Redesigning an antibody Fv against Vps25

The binder covers a largely helical surface of vacuolar protein-sorting-associated protein 25 (Vps25) from Dictyostelium discoideum, where prolines and other nonpolar side chains lie among lysines, glutamines and acidic residues. Every structure and binding effect described here is computed, and none has been measured.

Target sequence: MSNQVFQFPPYYHKEPFFTIQPILNTRKKQFQMWQDLILQYCRYYKIYELDINESIKSNSVLFNNEKINRKLSREALKSIIDDIIENGFAEWVDKEKEKEKEKDKDNNNNNRVLIMWRKPDEWASLIYKWVADCGLLNTVLTVWEIQNGDDSKKQEFHQLNTTILMKSLKVLEKQSKCQTFSQDENVGVKFFSI

Starting Fv: VH: QVQLQESGPGLVKPSETLSLTCTVSGGSISYYYWTWIRQPPGKGLEWIGYIYYSGETDYNPSLKSRATISVDTSKNQFSLKLSSVTAADTAVYYCARDTYTYDSSGWYDAFDIWGQGTLVTVSS VL: AIQMTQSPSSLSASVGDRVTITCRASQGIRNYLGWYQQKPGKAPKLLIYDASSLQSGVPSRFAGRGSGTDFTLTISSLQPEDFATYYCLQHYNYPWTFGQGTKVEIK

This is the structural model for those sequences.
């Protein structure tokens, strides 16, 4: 195993990158760059969830560049995360009742975010293709076998976060390509020819 | 040191598609914005559009209906296609790296590295 | 689109002269302006970014000033290698636009 670390892009070392830019065209580029950085960093380290409060408290290197003494504020990080969610690459883990928010609440209930550097429909397609290629249509697999089984070791979804995996199976279920069921503490899935 | 080199046909017939490739050497295409700019002979410079290495694009409205910029990170290249060309599209075409600079109030885009340019003539 | 108007369109000067080129934007662009030098047959080269900041490797005789709508590029002591056409570029709003250029010729 190499001692490689994630190589940050040149713009990570530019002080204004850590402050929400006032000009909308520049901010659009800034948010595109933050989205790309967050997704690449999480893909590199196989991180499927971020905890905003813990990231700020621990001075996570993703959001805190000690070399130039700059870090994202909580408000900036949340704005960037909201944009990533709007683009379909992230989701709040603890779904809050945002439609009925009061002005005096703080963000305690929007803290953990699921990072989907590949979207559930894309994962769904990869999983279904693998099942078909392996001749496993019309058989029952466990979620564990898809996620951790020896037969999936070479697949990108090997060790995929369970929440993202279930979302991906839900996509297939809506397409009538599989059906999930619970038995004891396991989740099984049967994939169908269509 | 990063270098950019344009390549493609120097002569294109009217109504056909102009196709150019910019090869990035001495550095990575990743994490930068990449831009095409053109200059008709004896005239000024016109911004065509950009691509972020991950695929996001934007174009000059005057060319948006005919221009497509793409990137191939595995080849360290980005490309321009301009469809339905006319004599008015005759120009020297440059690729450029769009890097940030920044000052007291924020950051700017600047074109810090340019290719040498390639003349494309549209003629029957 | 934001129009950038340069003046003069050309000028002649001697080595050692102080030269000033102006660029006017059709609307306010804060400091979102760059200056580029282009020699015949060559690609443009960045001189000044952020209206007044000198790019690395550019001689200190080049200076940019201005904000809002009115900008200047000054060459404090013209050298033989400064024969070129100079362009301003606004990065404030799309489409990004160049001035029409100012050709600097030696007498």
């Amino acid at each position: 195993m190499s001692n490689q670390v994630f190589q940050f892009p040149p713009y990570y070392h530019k002080e204004p990158f850590f402050t929400i830019q006032p000009i909308l065209n520049t901010r659009k580029k800034q948010f595109q760059m933050w989205q790309d950085l967050i997704l690449q960093y999480c893909r590199y380290y196989k991180i499927y969830e971020l905890d905003i409060n813990e990231s700020i408290k621990s001075n996570s290197v993703l959001f805190n560049n000690e070399k130039i003494n700059r870090k994202l504020s909580r408000e900036a990080l949340k704005s960037i995360i909201d944009d990533i969610i709007e683009n379909g690459f992230a989701e709040w883990v603890d779904k809050e009742k945002e439609k009925e928010k009061e002005k005096d609440k703080d963000n305690n209930n929007n803290n953990r975010v699921l990072i989907m550097w590949r979207k559930p429909d894309e994962w769904a397609s990869l999983i279904y293709k693998w099942v078909a290629d392996c001749g496993l249509l019309n058989t029952v697999l466990t979620v564990w076998e898809i996620q951790n089984g020896d037969d999936s070791k070479k697949q990108e979804f090997h060790q995929l976060n369970t929440t993202i995996l279930m979302k991906s199976l839900k996509v297939l279920e809506k397409q009538s390509k599989c059906q999930t069921f619970s038995q004891d503490e396991n989740v099984g899935v049967k994939f169908f020819s269509i | 040191q990063v270098q950019l080199q344009e390549s493609g046909p120097g002569l294109v017939k009217p109504s056909e598609t102009l196709s150019l490739t910019c090869t990035v050497s001495g550095g990575s295409i990743s994490y930068y914005y990449w831009t095409w700019i053109r200059q008709p002979p004896g005239k000024g410079l016109e911004w065509i559009g950009y691509i972020y290495y991950s695929g996001e694009t934007d174009y000059n409205p005057s060319l948006k209906s005919r221009a497509t910029i793409s990137v191939d990170t595995s080849k360290n290249q980005f490309s321009l296609k301009l469809s339905s060309v006319t004599a008015a599209d005759t120009a020297v075409y440059y690729c450029a790296r769009d890097t940030y600079t920044y000052d007291s109030s924020g950051w700017y885009d600047a074109f810090d590295i340019w290719g040498q340019g390639t003349l494309v003539t549209v003629s029957s | 689109a934001i129009q950038m108007t340069q003046s003069p369109s050309s000028l002649s000067a001697s080595v050692g002269d102080r030269v000033t080129i102006t660029c006017r934007a059709s609307q306010g662009i804060r400091n979102y302006l760059g200056w580029y030098q282009q020699k015949p047959g060559k690609a443009p080269k960045l001189l000044i970014y952020d209206a007044s900041s000198l790019q690395s490797g550019v001689p200190s005789r080049f200076a940019g000033r201005g904000s809002g709508t009115d900008f200047t590029l000054t060459i404090s002591s013209l050298q033989p290698e400064d024969f070129a056409t100079y362009y301003c570029l606004q990065h404030y709003n799309y489409p990004w636009t160049f001035g029409q250029g100012t050709k600097v010729e030696i007498k």

Numbering is sequential along each chain. H: and L: mark the binder's heavy and light chains, and unprefixed residues belong to the target. Initially, heavy-chain aromatics surround Y11 and M33, H:D98 and H:D109 form salt bridges with K29, and the light chain covers I23 and N25. Each round is compared with the parent sequence, the best design so far.

1. What does H:Y108D + L:D50A + L:H91D do? Result: Computed binding is essentially unchanged, and the parent sequence stays. These CDR-H3, CDR-L2 and CDR-L3 positions make no lasting target contact before or after, which probably explains their tolerance.

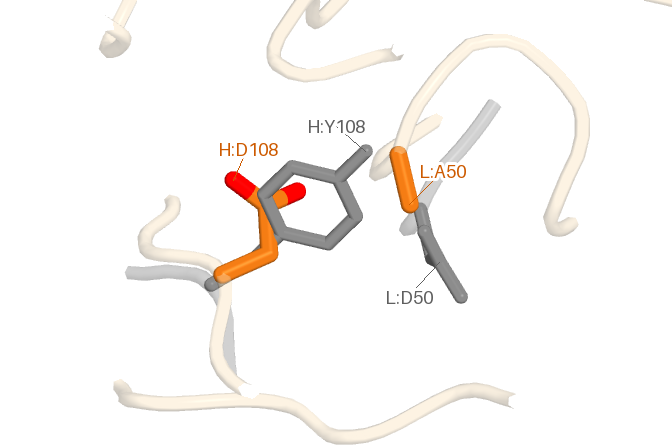
H:Y108D and L:D50A, with old side chains gray and new ones orange; target residues, blue in close-ups, are too distant to appear. Only one of the repeated predictions is pictured each time, with dashes for its possible hydrogen bonds; the text follows the consensus of the predictions, so the two can differ.

2. How does H:W107Y in CDR-H3 fare? Result: It is expected to hurt greatly and is dropped. The tryptophan rests against Q21, T26, Q30 and M33. Tyrosine's smaller ring and polar tip may fit this site poorly, but the variant has no reliably modelled position on the target, so the cause is uncertain.

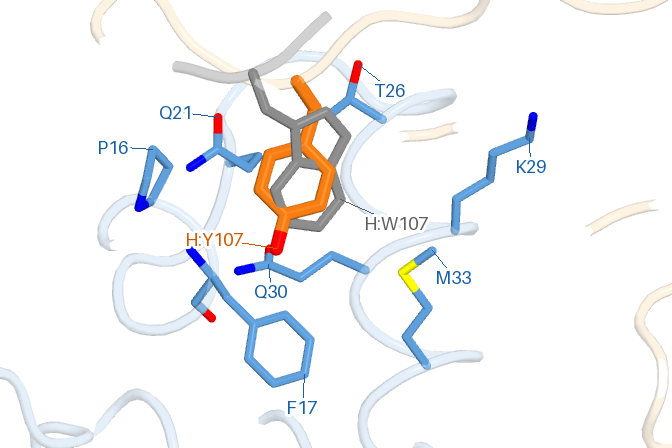
H:W107Y among target residues including Q21, T26, Q30 and M33.

3. What follows from H:Y31W + H:T99E + H:T101Y? Result: Computed binding goes up sharply, and all three substitutions are kept. In CDR-H1, the tyrosine lay against P9 and Y11, whereas tryptophan also reaches F6, P10, D36, L37 and Q40. Its broader ring plausibly buries more of this largely nonpolar patch. Neither CDR-H3 position holds a target contact before or after in this round, so H:Y31W is the likeliest cause, though it is never tested alone.

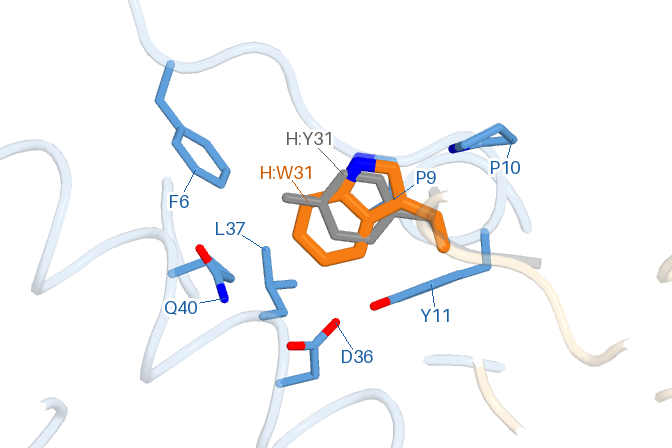
H:Y31W with target residues F6, P9, P10, Y11, D36, L37 and Q40.

4. What is the effect of H:Y102E + H:Y108D + L:D50A + L:H91D? Result: The predicted effect is slightly positive, and the whole set carries forward. In CDR-H3, H:Y102 touched P16; glutamate retains that contact, adds K14 and hydrogen bonds to the E15 backbone. The other positions remain out of contact. Elsewhere, H:Y33 loses its hydrogen bond to the K29 backbone and H:D58 its salt bridge with K28, perhaps limiting the gain.

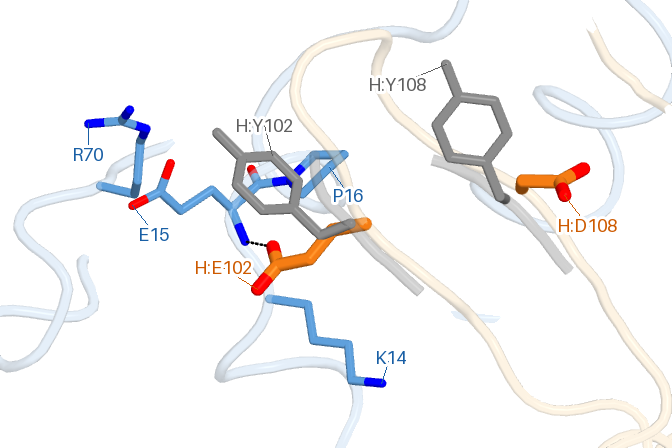
H:Y102E and H:Y108D with target residues K14, E15, P16 and R70.

5. What happens with H:W107L + L:Y32A + L:Y92N? Result: Computed binding holds about level, so nothing is adopted. Leucine gives up tryptophan's contacts with F17, T26, Q30 and M33, but lies against K14 and P16 while its backbone hydrogen bonds to Q21. Both light-chain positions lose their packing against I23. New K29 contacts from H:Y33, H:Y50 and H:Y100 may compensate. Smaller size alone therefore seems not to explain round 2.

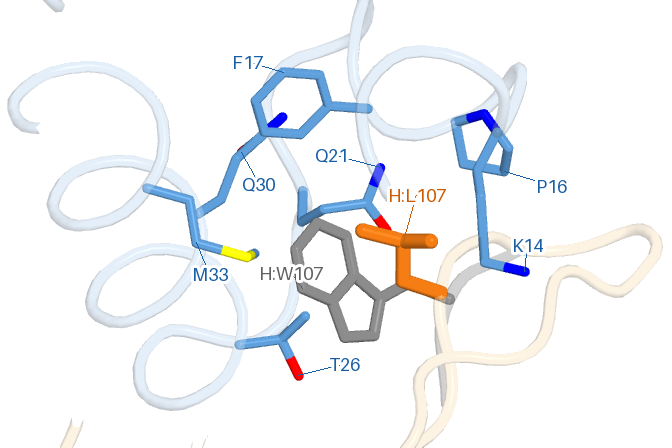
H:W107L with target residues including K14, P16, Q21 and M33.

6. How does H:S105H + L:W96Y compare? Result: The predicted effect is neutral, and the parent sequence stands. Neither serine nor histidine engages the target from this CDR-H3 position, and either CDR-L3 aromatic only grazes K29. Elsewhere, some polar contacts form while some packing is lost.

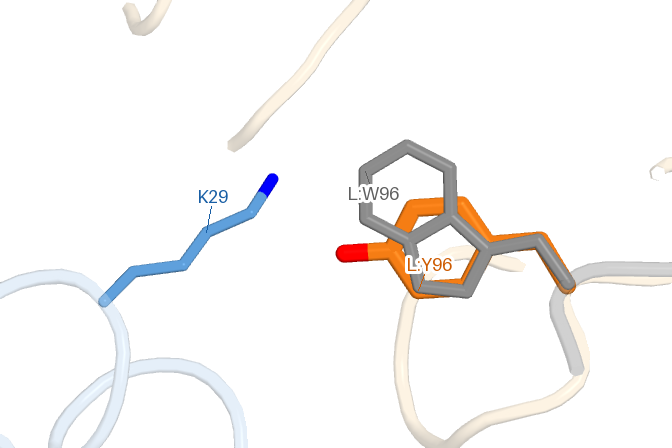
L:W96Y beside target residue K29.

7. What does H:D103N + H:S104P + H:S105H bring? Result: It is expected neither to help nor to hurt, and is set aside. This CDR-H3 stretch starts out of contact, and afterwards the histidine merely brushes P22.

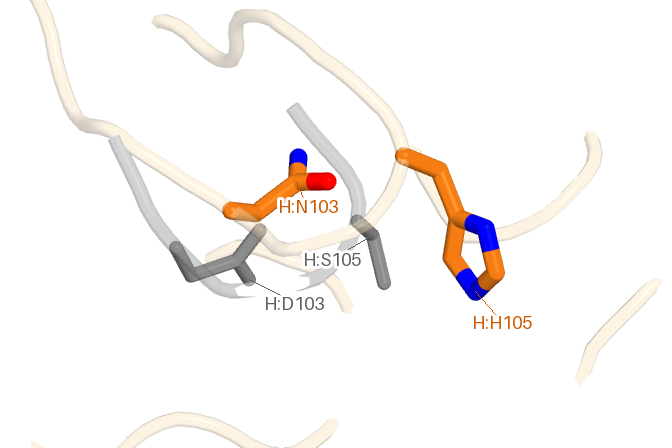
H:S105H and H:D103N, with no target residue near enough to draw.

8. What comes of H:S54K + H:D98E? Result: Computed binding scarcely moves, and neither substitution is kept. In CDR-H2, lysine settles against D36, which serine hardly reached, but forms no salt bridge. H:E98 preserves the aspartate's bridge to K29 while H:D109 loses its own, so gains and losses may cancel.

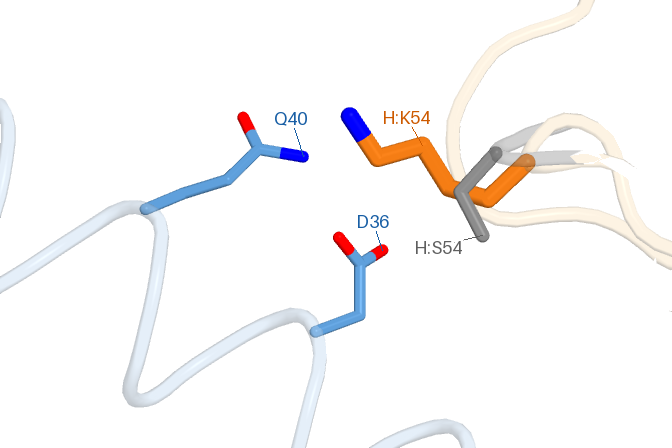
H:S54K with target residues D36 and Q40.

9. How does H:D103N + H:S104P + H:S105Y perform? Result: No appreciable change is predicted, and the parent sequence remains. The previously detached stretch now skims Q21 and P22 through the tyrosine, apparently too lightly to matter.

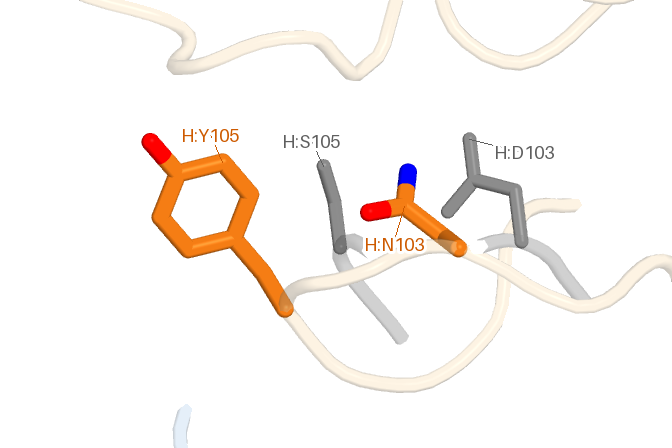
H:S105Y and H:D103N, with no target residue in drawing range.

10. What does H:Y100F + H:E102K + H:S105H do? Result: It is expected to help, and gives the new parent sequence. Phenylalanine keeps tyrosine's contacts with Y11 and K14 and adds P16 and M33, nonpolar partners suited to a ring without a hydroxyl. Lysine trades glutamate's hydrogen bond to the E15 backbone for a salt bridge with the E15 side chain, although it approaches the similarly charged R70. H:H105 stays off the target, and H:Y33 regains its bond to the K29 backbone. The contacts point to the first two substitutions without separating them.

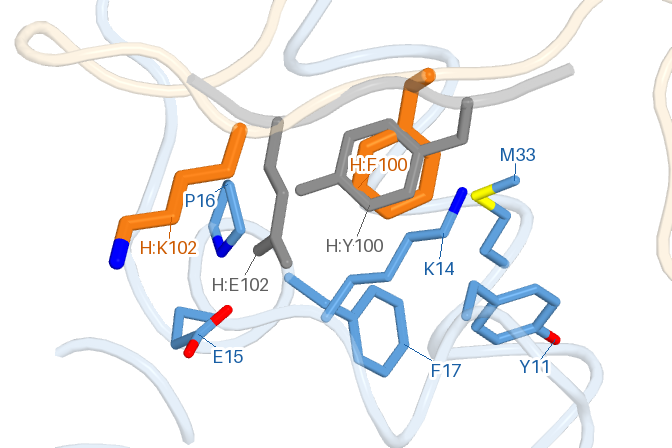
H:Y100F and H:E102K with target residues Y11, K14, E15, P16, F17 and M33.

11. What is the effect of H:D98E + H:H105Y? Result: Computed binding stays about the same, and the pair is left behind. Either acid forms the salt bridge with K29, suggesting that charge matters more than length here. Tyrosine adds only a glancing touch on Q21 and P22.

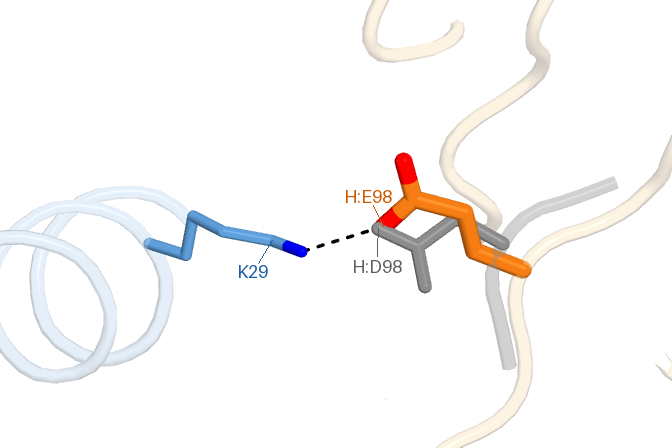
H:D98E beside target residue K29.

12. What happens with H:G106Y + L:N93K? Result: The predicted effect is negligible, so the parent sequence is retained. Glycine grazed P16 and Q21, whereas tyrosine rests on P22. Possibly offsetting this, lysine forfeits asparagine's hydrogen bond to N25, and H:F100 loses its Y11 contact and its backbone bond to K14.

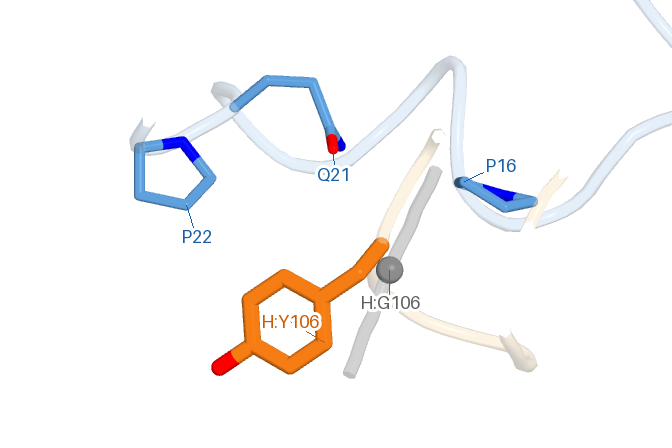
H:G106Y with target residues P16, Q21 and P22.

13. How does H:F100Y + H:K102E + L:N93Y fare? Result: Computed binding goes down, and the set is discarded. H:Y100 gains a hydrogen bond to the F17 backbone but leaves P16 and M33. H:E102 bonds to the E15 backbone, yet places a negative charge near that acid where lysine made a salt bridge. L:Y93 loses the hydrogen bond to N25. Any of these could contribute.

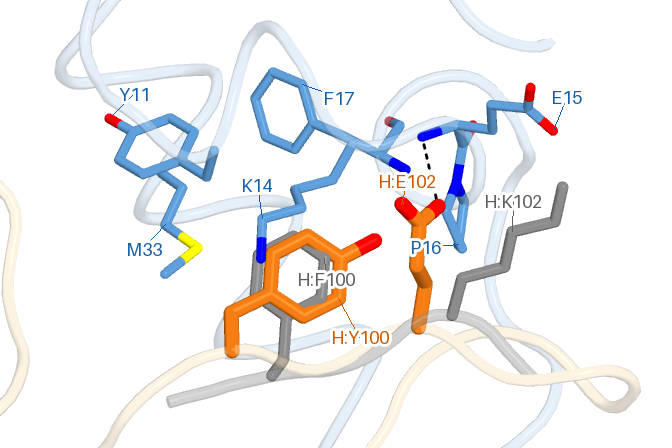
H:F100Y and H:K102E with target residues including E15, P16, F17 and M33.

14. What follows from H:F100Y + H:K102E + L:G34A? Result: The predicted effect is negative, and the parent sequence stays. The M33 contact of H:F100 and the E15 salt bridge disappear again, while the CDR-L1 position is out of contact either way. Since L:N93 is intact this time, the shared heavy-chain pair is the probable cause of both declines.

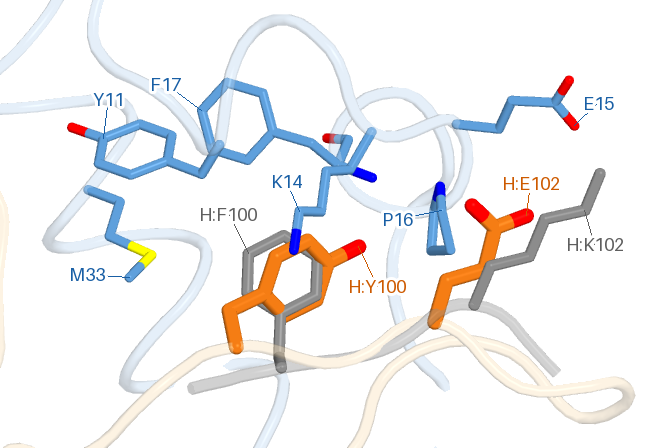
H:F100Y and H:K102E amid target residues Y11, K14, E15, P16, F17 and M33.

The best design comes from round 10 and is predicted to bind far better than the starting Fv. It carries H:Y31W + H:T99E + H:Y100F + H:T101Y + H:Y102K + H:S105H + H:Y108D + L:D50A + L:H91D.

Final sequence: VH: QVQLQESGPGLVKPSETLSLTCTVSGGSISWYYWTWIRQPPGKGLEWIGYIYYSGETDYNPSLKSRATISVDTSKNQFSLKLSSVTAADTAVYYCARDEFYKDSHGWDDAFDIWGQGTLVTVSS VL: AIQMTQSPSSLSASVGDRVTITCRASQGIRNYLGWYQQKPGKAPKLLIYAASSLQSGVPSRFAGRGSGTDFTLTISSLQPEDFATYYCLQDYNYPWTFGQGTKVEIK

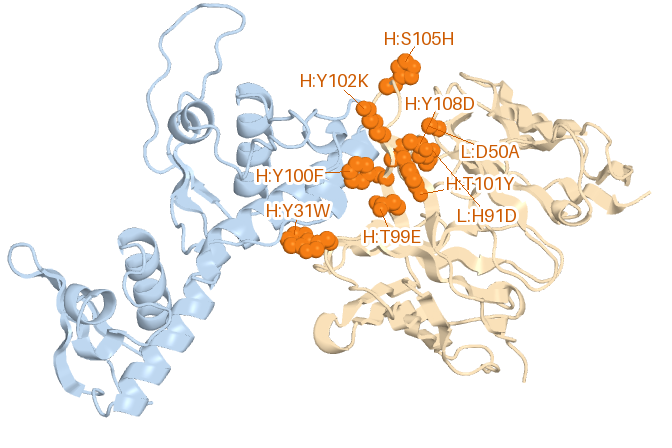
The whole final complex, with the target pale blue, the binder pale orange and side chains that differ from the start as orange spheres.

Against this surface, the predictions favor broad aromatic packing bordered by complementary charges. They support tryptophan at H:31 for the patch around P9, Y11 and L37, and phenylalanine at H:100 together with lysine at H:102 for P16, M33 and E15, although all were introduced alongside other substitutions. Tryptophan at H:107 spans the surface between P16 and M33, with leucine tolerated in one combination.

The favored design also meets the target's lysines with acids: H:D58 at K28, H:D98 and H:D109 at K29, and H:E99 at K14. H:Y52 and H:Y53 hydrogen bond to D36, while the light chain covers I23 and N25. The substitutions tried from H:103 to H:106 offer little computed benefit. The predictions argue against tyrosine at H:107, and against pairing tyrosine at H:100 with glutamate at H:102.